Shaping a minibinder for a bacterial sensory transduction regulator

An aspartate stands out among the leucines, isoleucines and serines of a mostly helical surface on the target, a bacterial sensory transduction regulator from unclassified Pelagibacteraceae. The binder facing that surface is a helical protein of 65 residues.

The target sequence, which may be one domain of the protein: MSKKSIDSSPISHLEDIFNVKQEGTSSHSGEISLLTEIHDQKVIMDFQWIKDLKVLITSFSIDNYEYSFLTHHINKINNNLVIGTLKQNTNNKIVYKHSLPISGHASSEDIRLYLENILSEFNHLVSVLLKSDKIIQQSHNLINQKIVGHA

The starting binder: MKMSEEEFVKVSEIIKNSKSPEEVAEELAKKLGGASPEELRLAVALLFNVDDPEEVKRLWKELQQ

A model of the two together, with the target as the first chain:
């Protein structure tokens, strides 16, 4: 009797979904860290399989992004999220986190679909953060031009 | 937050009435040029997708804590 999905952790499905052959740890180690790019930003995707709970912990962050302006206001942003939650891991490091329960019968396609929803919310969050950064930088540049121009 | 309720509501109105991020930046520079860049950054991030004026006021009140 074949036990396809029960005998392999969802980590092996992640390697197939993202077509990763040499960057990850073993699927049996229960963890993998992948790099991708969203809106021209490096994004770190961390996955941890909690076997006893049948839960895949997903943790996404923007590499080298300065989060200091959000540190005390994470809860306000979380009120606008439907799927995941922002958490502070270290000083100036904020992680988008979601715990995904995985059925023992889940296929690679099922896992891919779940991930698409999570990634869609994270993509939107990244878009909002980057747009706000651009807007404020442009506003600041215009203010500086006015100050210099008054001389 | 040191930004006044009037200023916070104005950020919301600017985002809502502008056609592009560039126009938002121009209006913020014109109308809120004295506000802290860090406070504007937070306000823009929180208000970018907020359509309800009552939610805008509620968010401002929460930021005063």
């Amino acid at each position: 009797m074949s036990k396809k999905s029960i005998d392999s952790s969802p980590i092996s499905h992640l390697e197939d979904i993202f077509n990763v052959k040499q960057e990850g740890t073993s699927s049996h180690s229960g963890e993998i860290s992948l790099l991708t790019e969203i809106h021209d930003q490096k994004v770190i995707m961390d996955f941890q399989w909690i076997k006893d709970l049948k839960v895949l912990i997903t943790s996404f962050s923007i590499d080298n992004y300065e989060y200091s302006f959000l540190t005390h206001h994470i809860n306000k942003i979380n009120n606008n999220l439907v799927i995941g939650t922002l958490k502070q891991n270290t000083n100036n490091k904020i992680v988008y986190k979601h715990s995904l329960p995985i059925s023992g019968h889940a296929s690679s396609e099922d896992i891919r679909l779940y991930l698409e929803n999570i990634l869609s919310e994270f993509n939107h969050l990244v878009s909002v953060l980057l747009k706000s950064d651009k807007i404020i930088q442009q506003s600041h540049n215009l203010i500086n031009q006015k100050i210099v121009g008054h001389a | 937050m040191k930004m006044s309720e009037e200023e916070f509501v104005k950020v919301s109105e600017i985002i809502k009435n502008s056609k592009s991020p560039e126009e938002v930046a121009e209006e913020l520079a014109k109308k809120l040029g004295g506000a802290s860049p860090e406070e504007l950054r937070l306000a823009v991030a929180l208000l970018f997708n907020v359509d309800d004026p009552e939610e805008v006021k509620r968010l401002w009140k929460e930021l005063q804590q």

Every structure here is computed, and every binding outcome is inferred from those models without any measurement. Each round mutates the binder and compares the result with the best design so far.

Round 1. What does P21D do in the binder's second helix? Prediction: the design binds more tightly, and the mutation is carried forward. Proline touches target I135. Aspartate keeps that contact and adds a salt bridge to target K131, the likely source of the gain. The binder's R41 also picks up a backbone hydrogen bond with target S132.

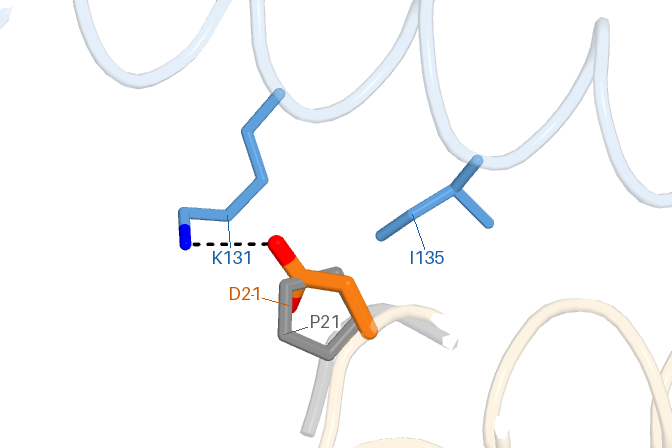
P21D beside target K131 and I135, with the old side chain in gray, the new one in orange and target residues in blue. Only one of the repeated predictions is pictured each time, with dashes for its possible hydrogen bonds; the text counts only contacts that most of the models share.

Round 2. How does L28V fare in the same helix? Prediction: binding is weaker. Leucine grazes target I135, I136 and S139, while the shorter valine rests against S139 alone. The salt bridge from binder D21 disappears too, which may contribute.

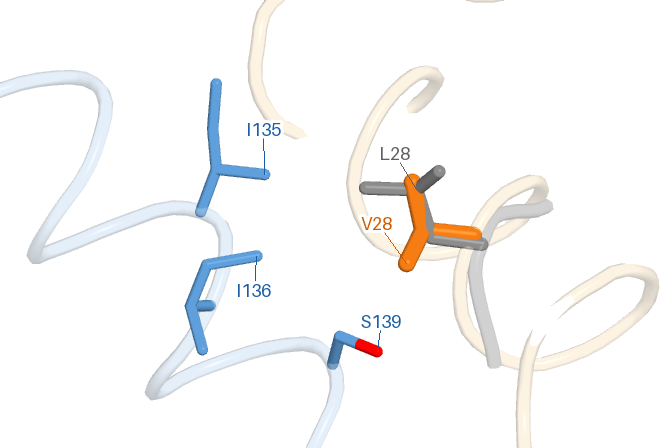
L28V with target I135, I136 and S139.

Round 3. What follows from R41Y in the third helix? Prediction: this variant binds much more weakly. Arginine lies against target F69 and I136, makes a backbone hydrogen bond with S132 and forms a salt bridge with D133. Tyrosine touches all of these and L129, but loses both polar interactions. Broader contact apparently cannot replace them.

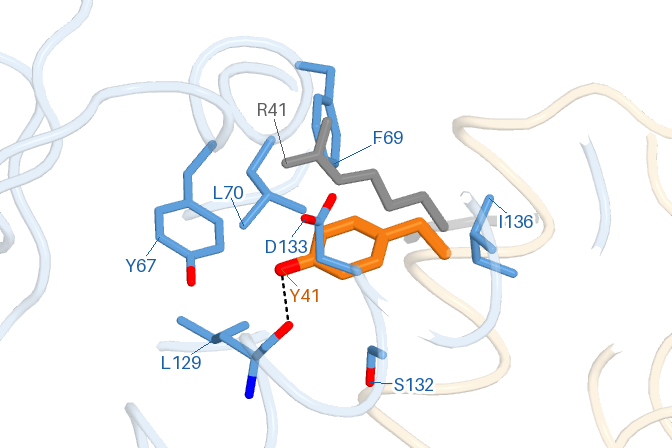
R41Y among target F69, L129, S132, D133 and I136.

Round 4. And R41I, a branched hydrophobic residue at that position? Prediction: much weaker binding. The variant cannot be placed reliably on the target, so its contacts are unknown. Isoleucine has no charge to pair with target D133, a plausible cause.

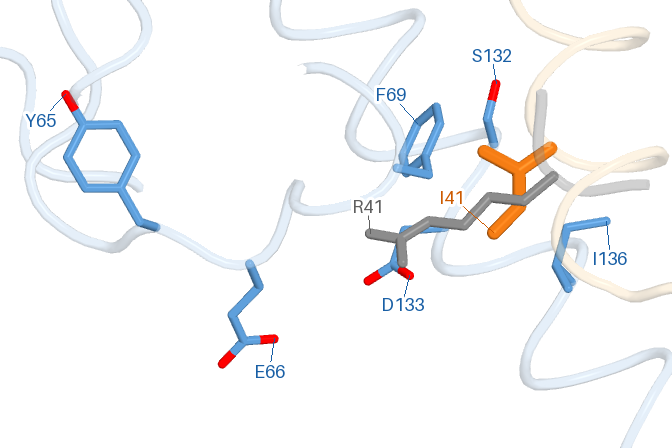
R41I with target F69, S132, D133 and I136.

Round 5. What is the effect of L46Y, further along the third helix? Prediction: the binder holds more weakly. Leucine meets target K76, and tyrosine keeps that contact while reaching I77 and hydrogen bonding to its backbone. These added contacts do not explain the decline.

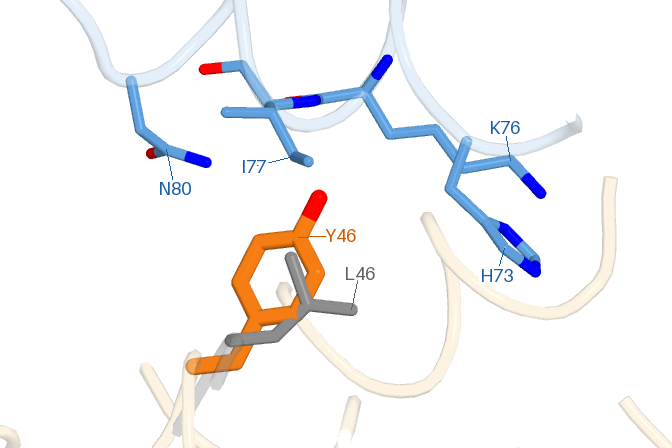
L46Y near target H73, K76, I77 and N80.

Round 6. Does A29Q in the second helix change binding? Prediction: it binds more weakly. Alanine nestles against target S139, L142 and I143, with a backbone hydrogen bond to S139. Glutamine retains the hydrophobic neighbours but loses S139 entirely, suggesting that a longer side chain prevents a close approach.

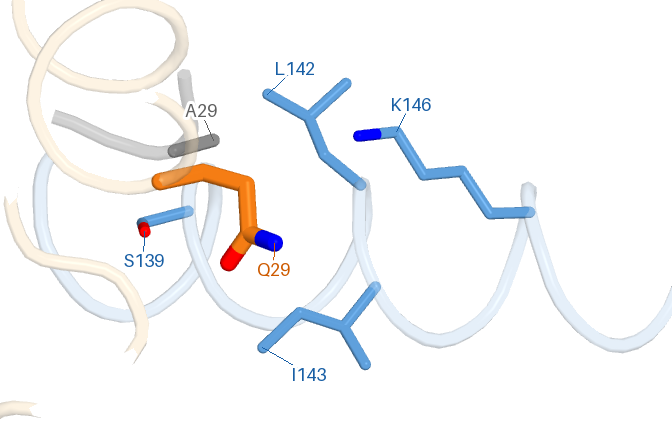
A29Q beside target S139, L142 and I143.

Round 7. What happens with F48D in the third helix? Prediction: binding is far weaker. Phenylalanine leans on target K131. Aspartate could in principle pair with that lysine, yet no dependable bound arrangement emerges. The position probably needs a nonpolar side chain.

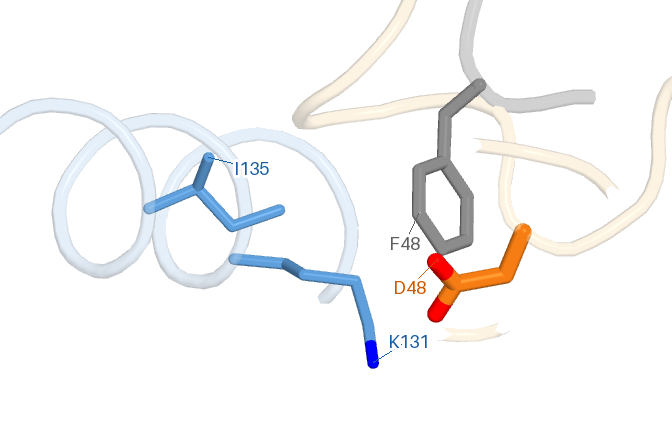
F48D near target K131 and I135, with the variant laid onto the earlier design's pose.

Round 8. How about A29G, which removes a methyl group? Prediction: the design binds much more weakly. The backbone hydrogen bond to target S139 survives, and binder A25 gains one as well, but alanine's snug fit against target S139, L142 and I143 is gone. The methyl seems to matter, and glycine may also loosen the helix.

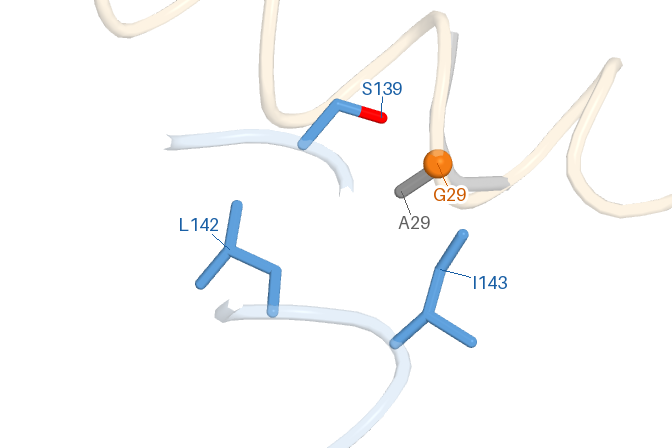
A29G with target S139, L142 and I143.

Round 9. What comes of L40F in the third helix? Prediction: a large drop in binding. Both leucine and phenylalanine contact target I136, while binder D21 loses its salt bridge. The ring may disturb how the binder sits, though the local contacts do not account for so large an effect.

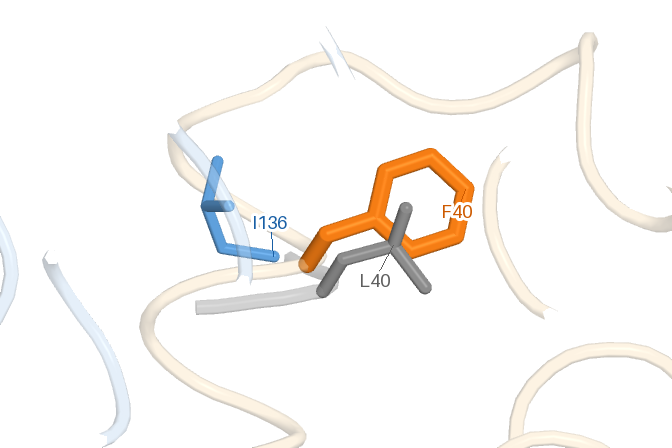
L40F next to target I136.

Round 10. How does R41V compare with the best design so far? Prediction: it binds far more weakly. Valine preserves arginine's contacts with target F69 and I136 and the backbone bond to S132. It even touches D133, but cannot form a salt bridge. New backbone hydrogen bonds from binder A25 and A45 do not compensate, which points to the charge as what tyrosine, isoleucine and valine all lack.

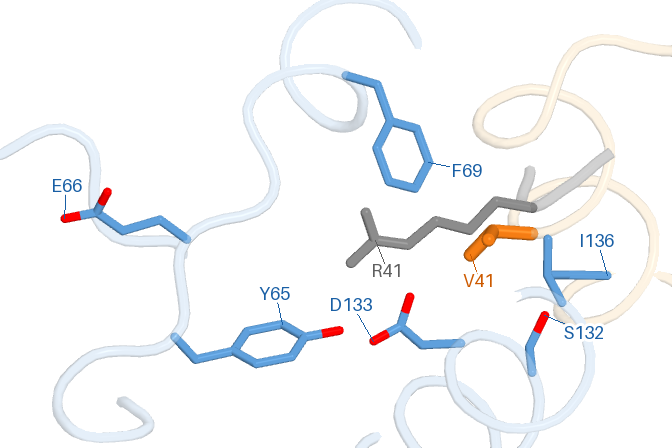
R41V among target F69, S132, D133 and I136.

Round 11. What does A25L do in the second helix? Prediction: binding weakens. Alanine sits against target I135, Q138 and S139, whereas leucine meets K134 and I135. The binder shifts, its D21 and V24 leave target I135, and its A29 loses the hydrogen bond to target S139. Leucine seems too bulky for the original fit.

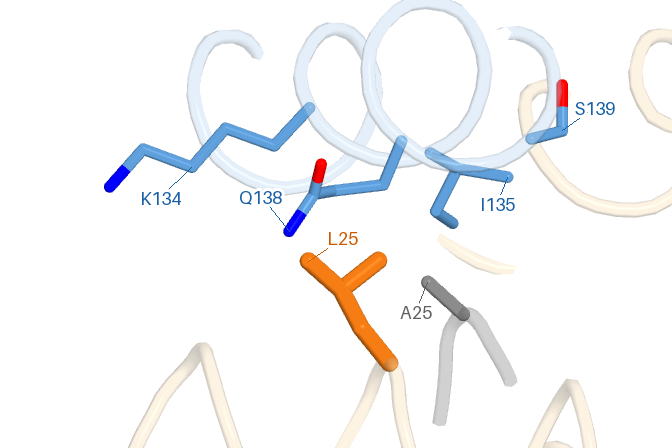
A25L with target K134, I135, Q138 and S139.

Round 12. What if A29R introduces a positive charge? Prediction: the variant binds much more weakly. Like glutamine, arginine keeps target L142 and I143 but gives up S139, and the salt bridge from binder D21 is lost too. With glycine also weaker, alanine appears to match the available space.

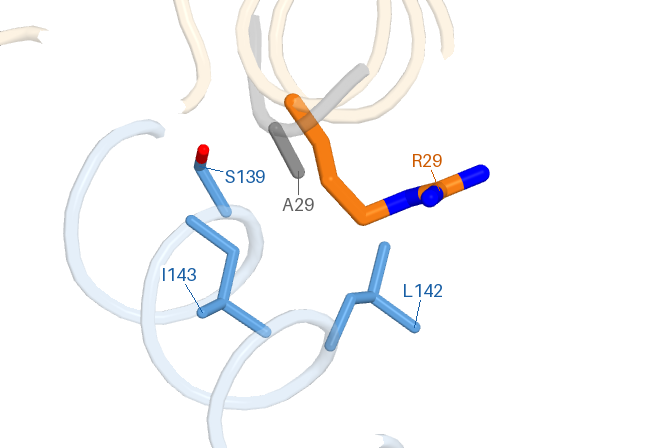
A29R beside target S139, L142 and I143.

Round 13. Where does L42E in the third helix lead? Prediction: to much weaker binding. Leucine rests on target H73, while glutamate only skims H73 and F69. Binder L46 picks up target H73, but binder R41 loses its backbone bond to target S132. A charged group is probably a poor substitute for nonpolar contact here.

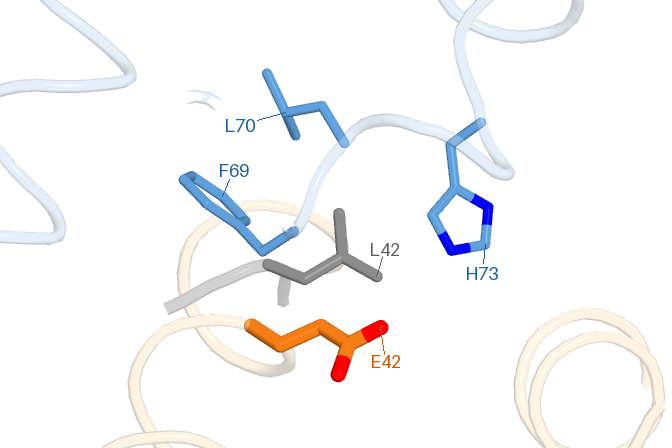
L42E near target F69, L70 and H73.

Round 14. Does V24I in the second helix make a difference? Prediction: binding is about the same, so valine stays. Either side chain touches target I135, and the extra carbon finds no new partner.

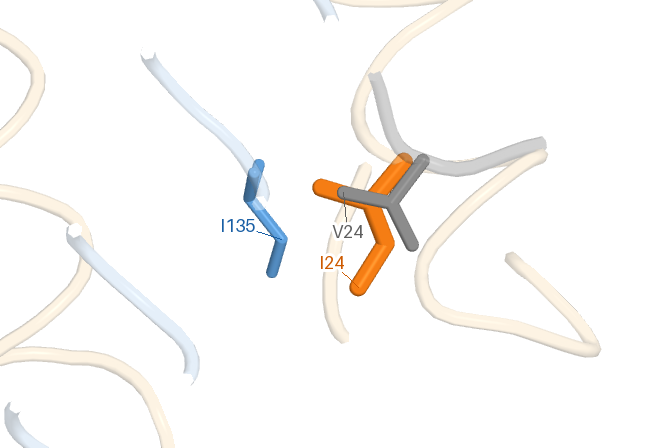
V24I next to target I135.

Round 15. How does the binder respond to L40W? Prediction: it binds far more weakly. Tryptophan, like leucine, contacts target I136, but the backbone hydrogen bond with target S139 moves from binder A29 to A25. Together with L40F, this suggests that an aromatic ring here crowds the fit.

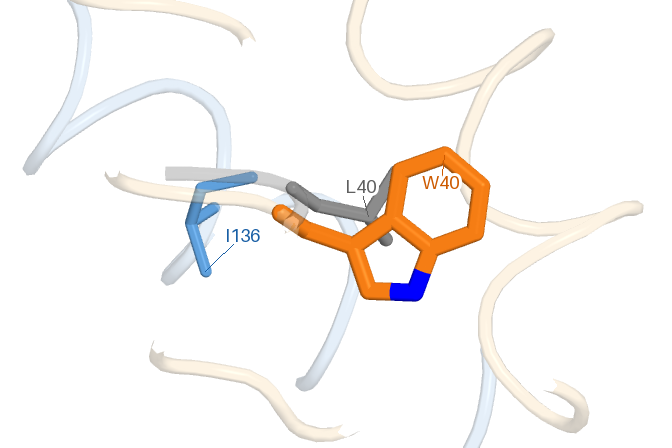
L40W with target I136.

Round 16. What is the result of F48L? Prediction: tighter binding, and the mutation joins P21D in the best design so far. Leucine keeps phenylalanine's contact with target K131 and restores one with V128 that lapsed in round 1. Binder A25 gains a backbone hydrogen bond to target S139, although the fourth helix loses contacts with target H73 and K76. A smaller nonpolar side chain seems to settle in better.

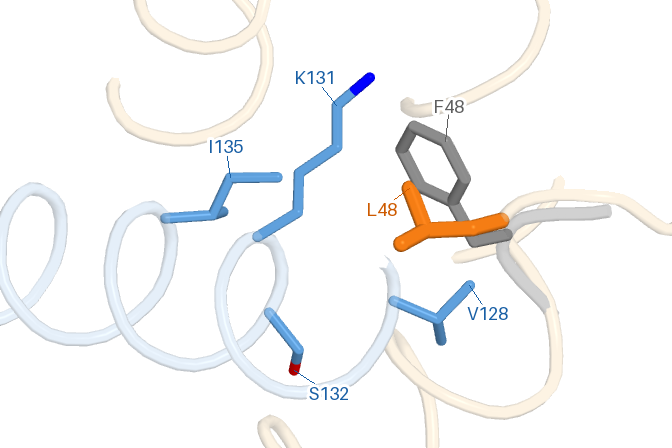
F48L among target V128, K131, S132 and I135.

Round 17. What about E38D in the third helix? Prediction: binding is essentially unchanged, and glutamate is retained. Both acidic residues lie against target F69, so this difference in length seems unimportant.

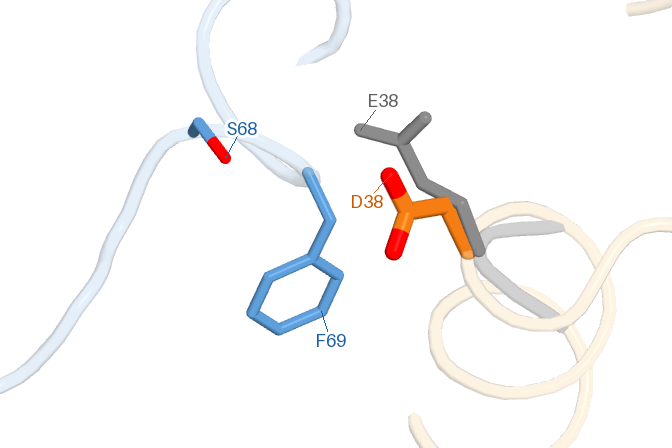
E38D beside target S68 and F69.

Round 18. How does N49Y, late in the third helix, turn out? Prediction: the design binds more tightly, and the mutation is kept. Asparagine offers only a hydrogen bond to target H124. Tyrosine spreads across target L81, H124, L125 and V128, with a backbone hydrogen bond to H124, and binder V50 now meets target N80. Covering this largely hydrophobic patch probably explains the gain.

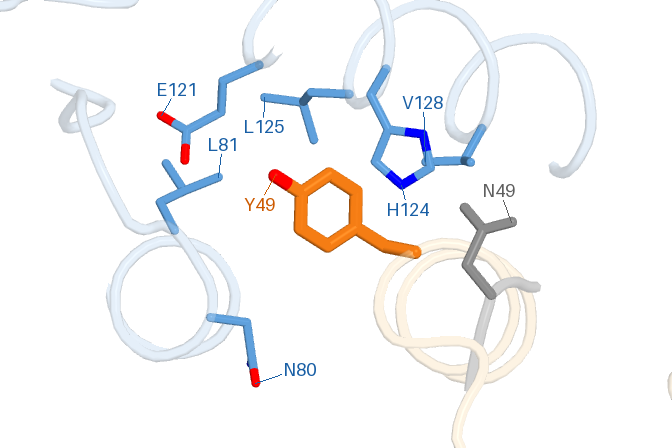
N49Y with target L81, H124, L125 and V128, the old binder laid onto the new pose.

Round 19. What does Y49D then do? Prediction: it binds more weakly, so tyrosine stays. Aspartate still touches and hydrogen bonds to target H124, but leaves L81, L125 and V128. Binder V50 and R58 also lose target N80. Contacts gained elsewhere do not make up the difference, supporting the idea that the ring's coverage matters.

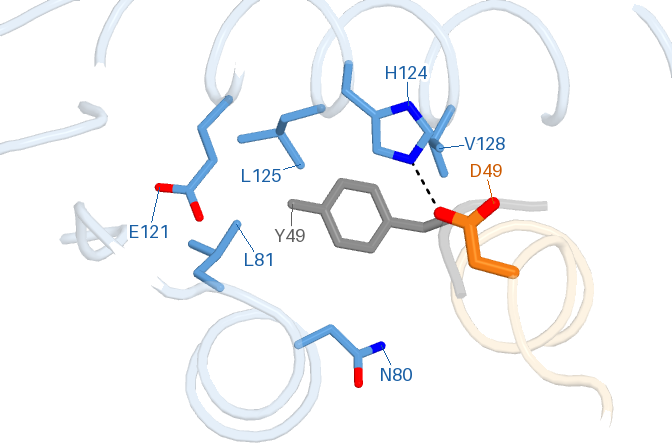
Y49D near target N80, L81, H124, L125 and V128.

The best design overall carries P21D, F48L and N49Y, and is predicted to bind much more tightly than the starting binder, with a confidently modelled interface.

Its sequence: MKMSEEEFVKVSEIIKNSKSDEEVAEELAKKLGGASPEELRLAVALLLYVDDPEEVKRLWKELQQ

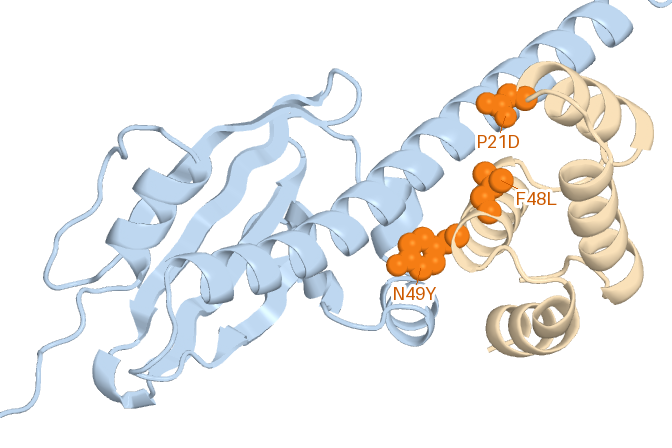
The whole final complex, with the target in pale blue, the binder in pale orange and side chains that differ from the start as orange spheres.

The predictions favor a binder with complementary charges: arginine at position 41 for target D133, and aspartate at 21 for target K131. They favor alanine at 25 and 29, where the binder runs close to target S139. Along the third helix they favor leucine at 40, 42, 46 and 48, and tyrosine at 49 to cover target L81, H124, L125 and V128. Binder positions 24 and 38 tolerate the conservative swaps tried.

The same predictions argue against removing the charge at 41, enlarging 25 or 29, putting glycine at 29 or shortening the leucine at 28. They also disfavor aromatic rings at 40 and 46, and acidic side chains at 42, 48 and 49, where this target appears to want nonpolar contact.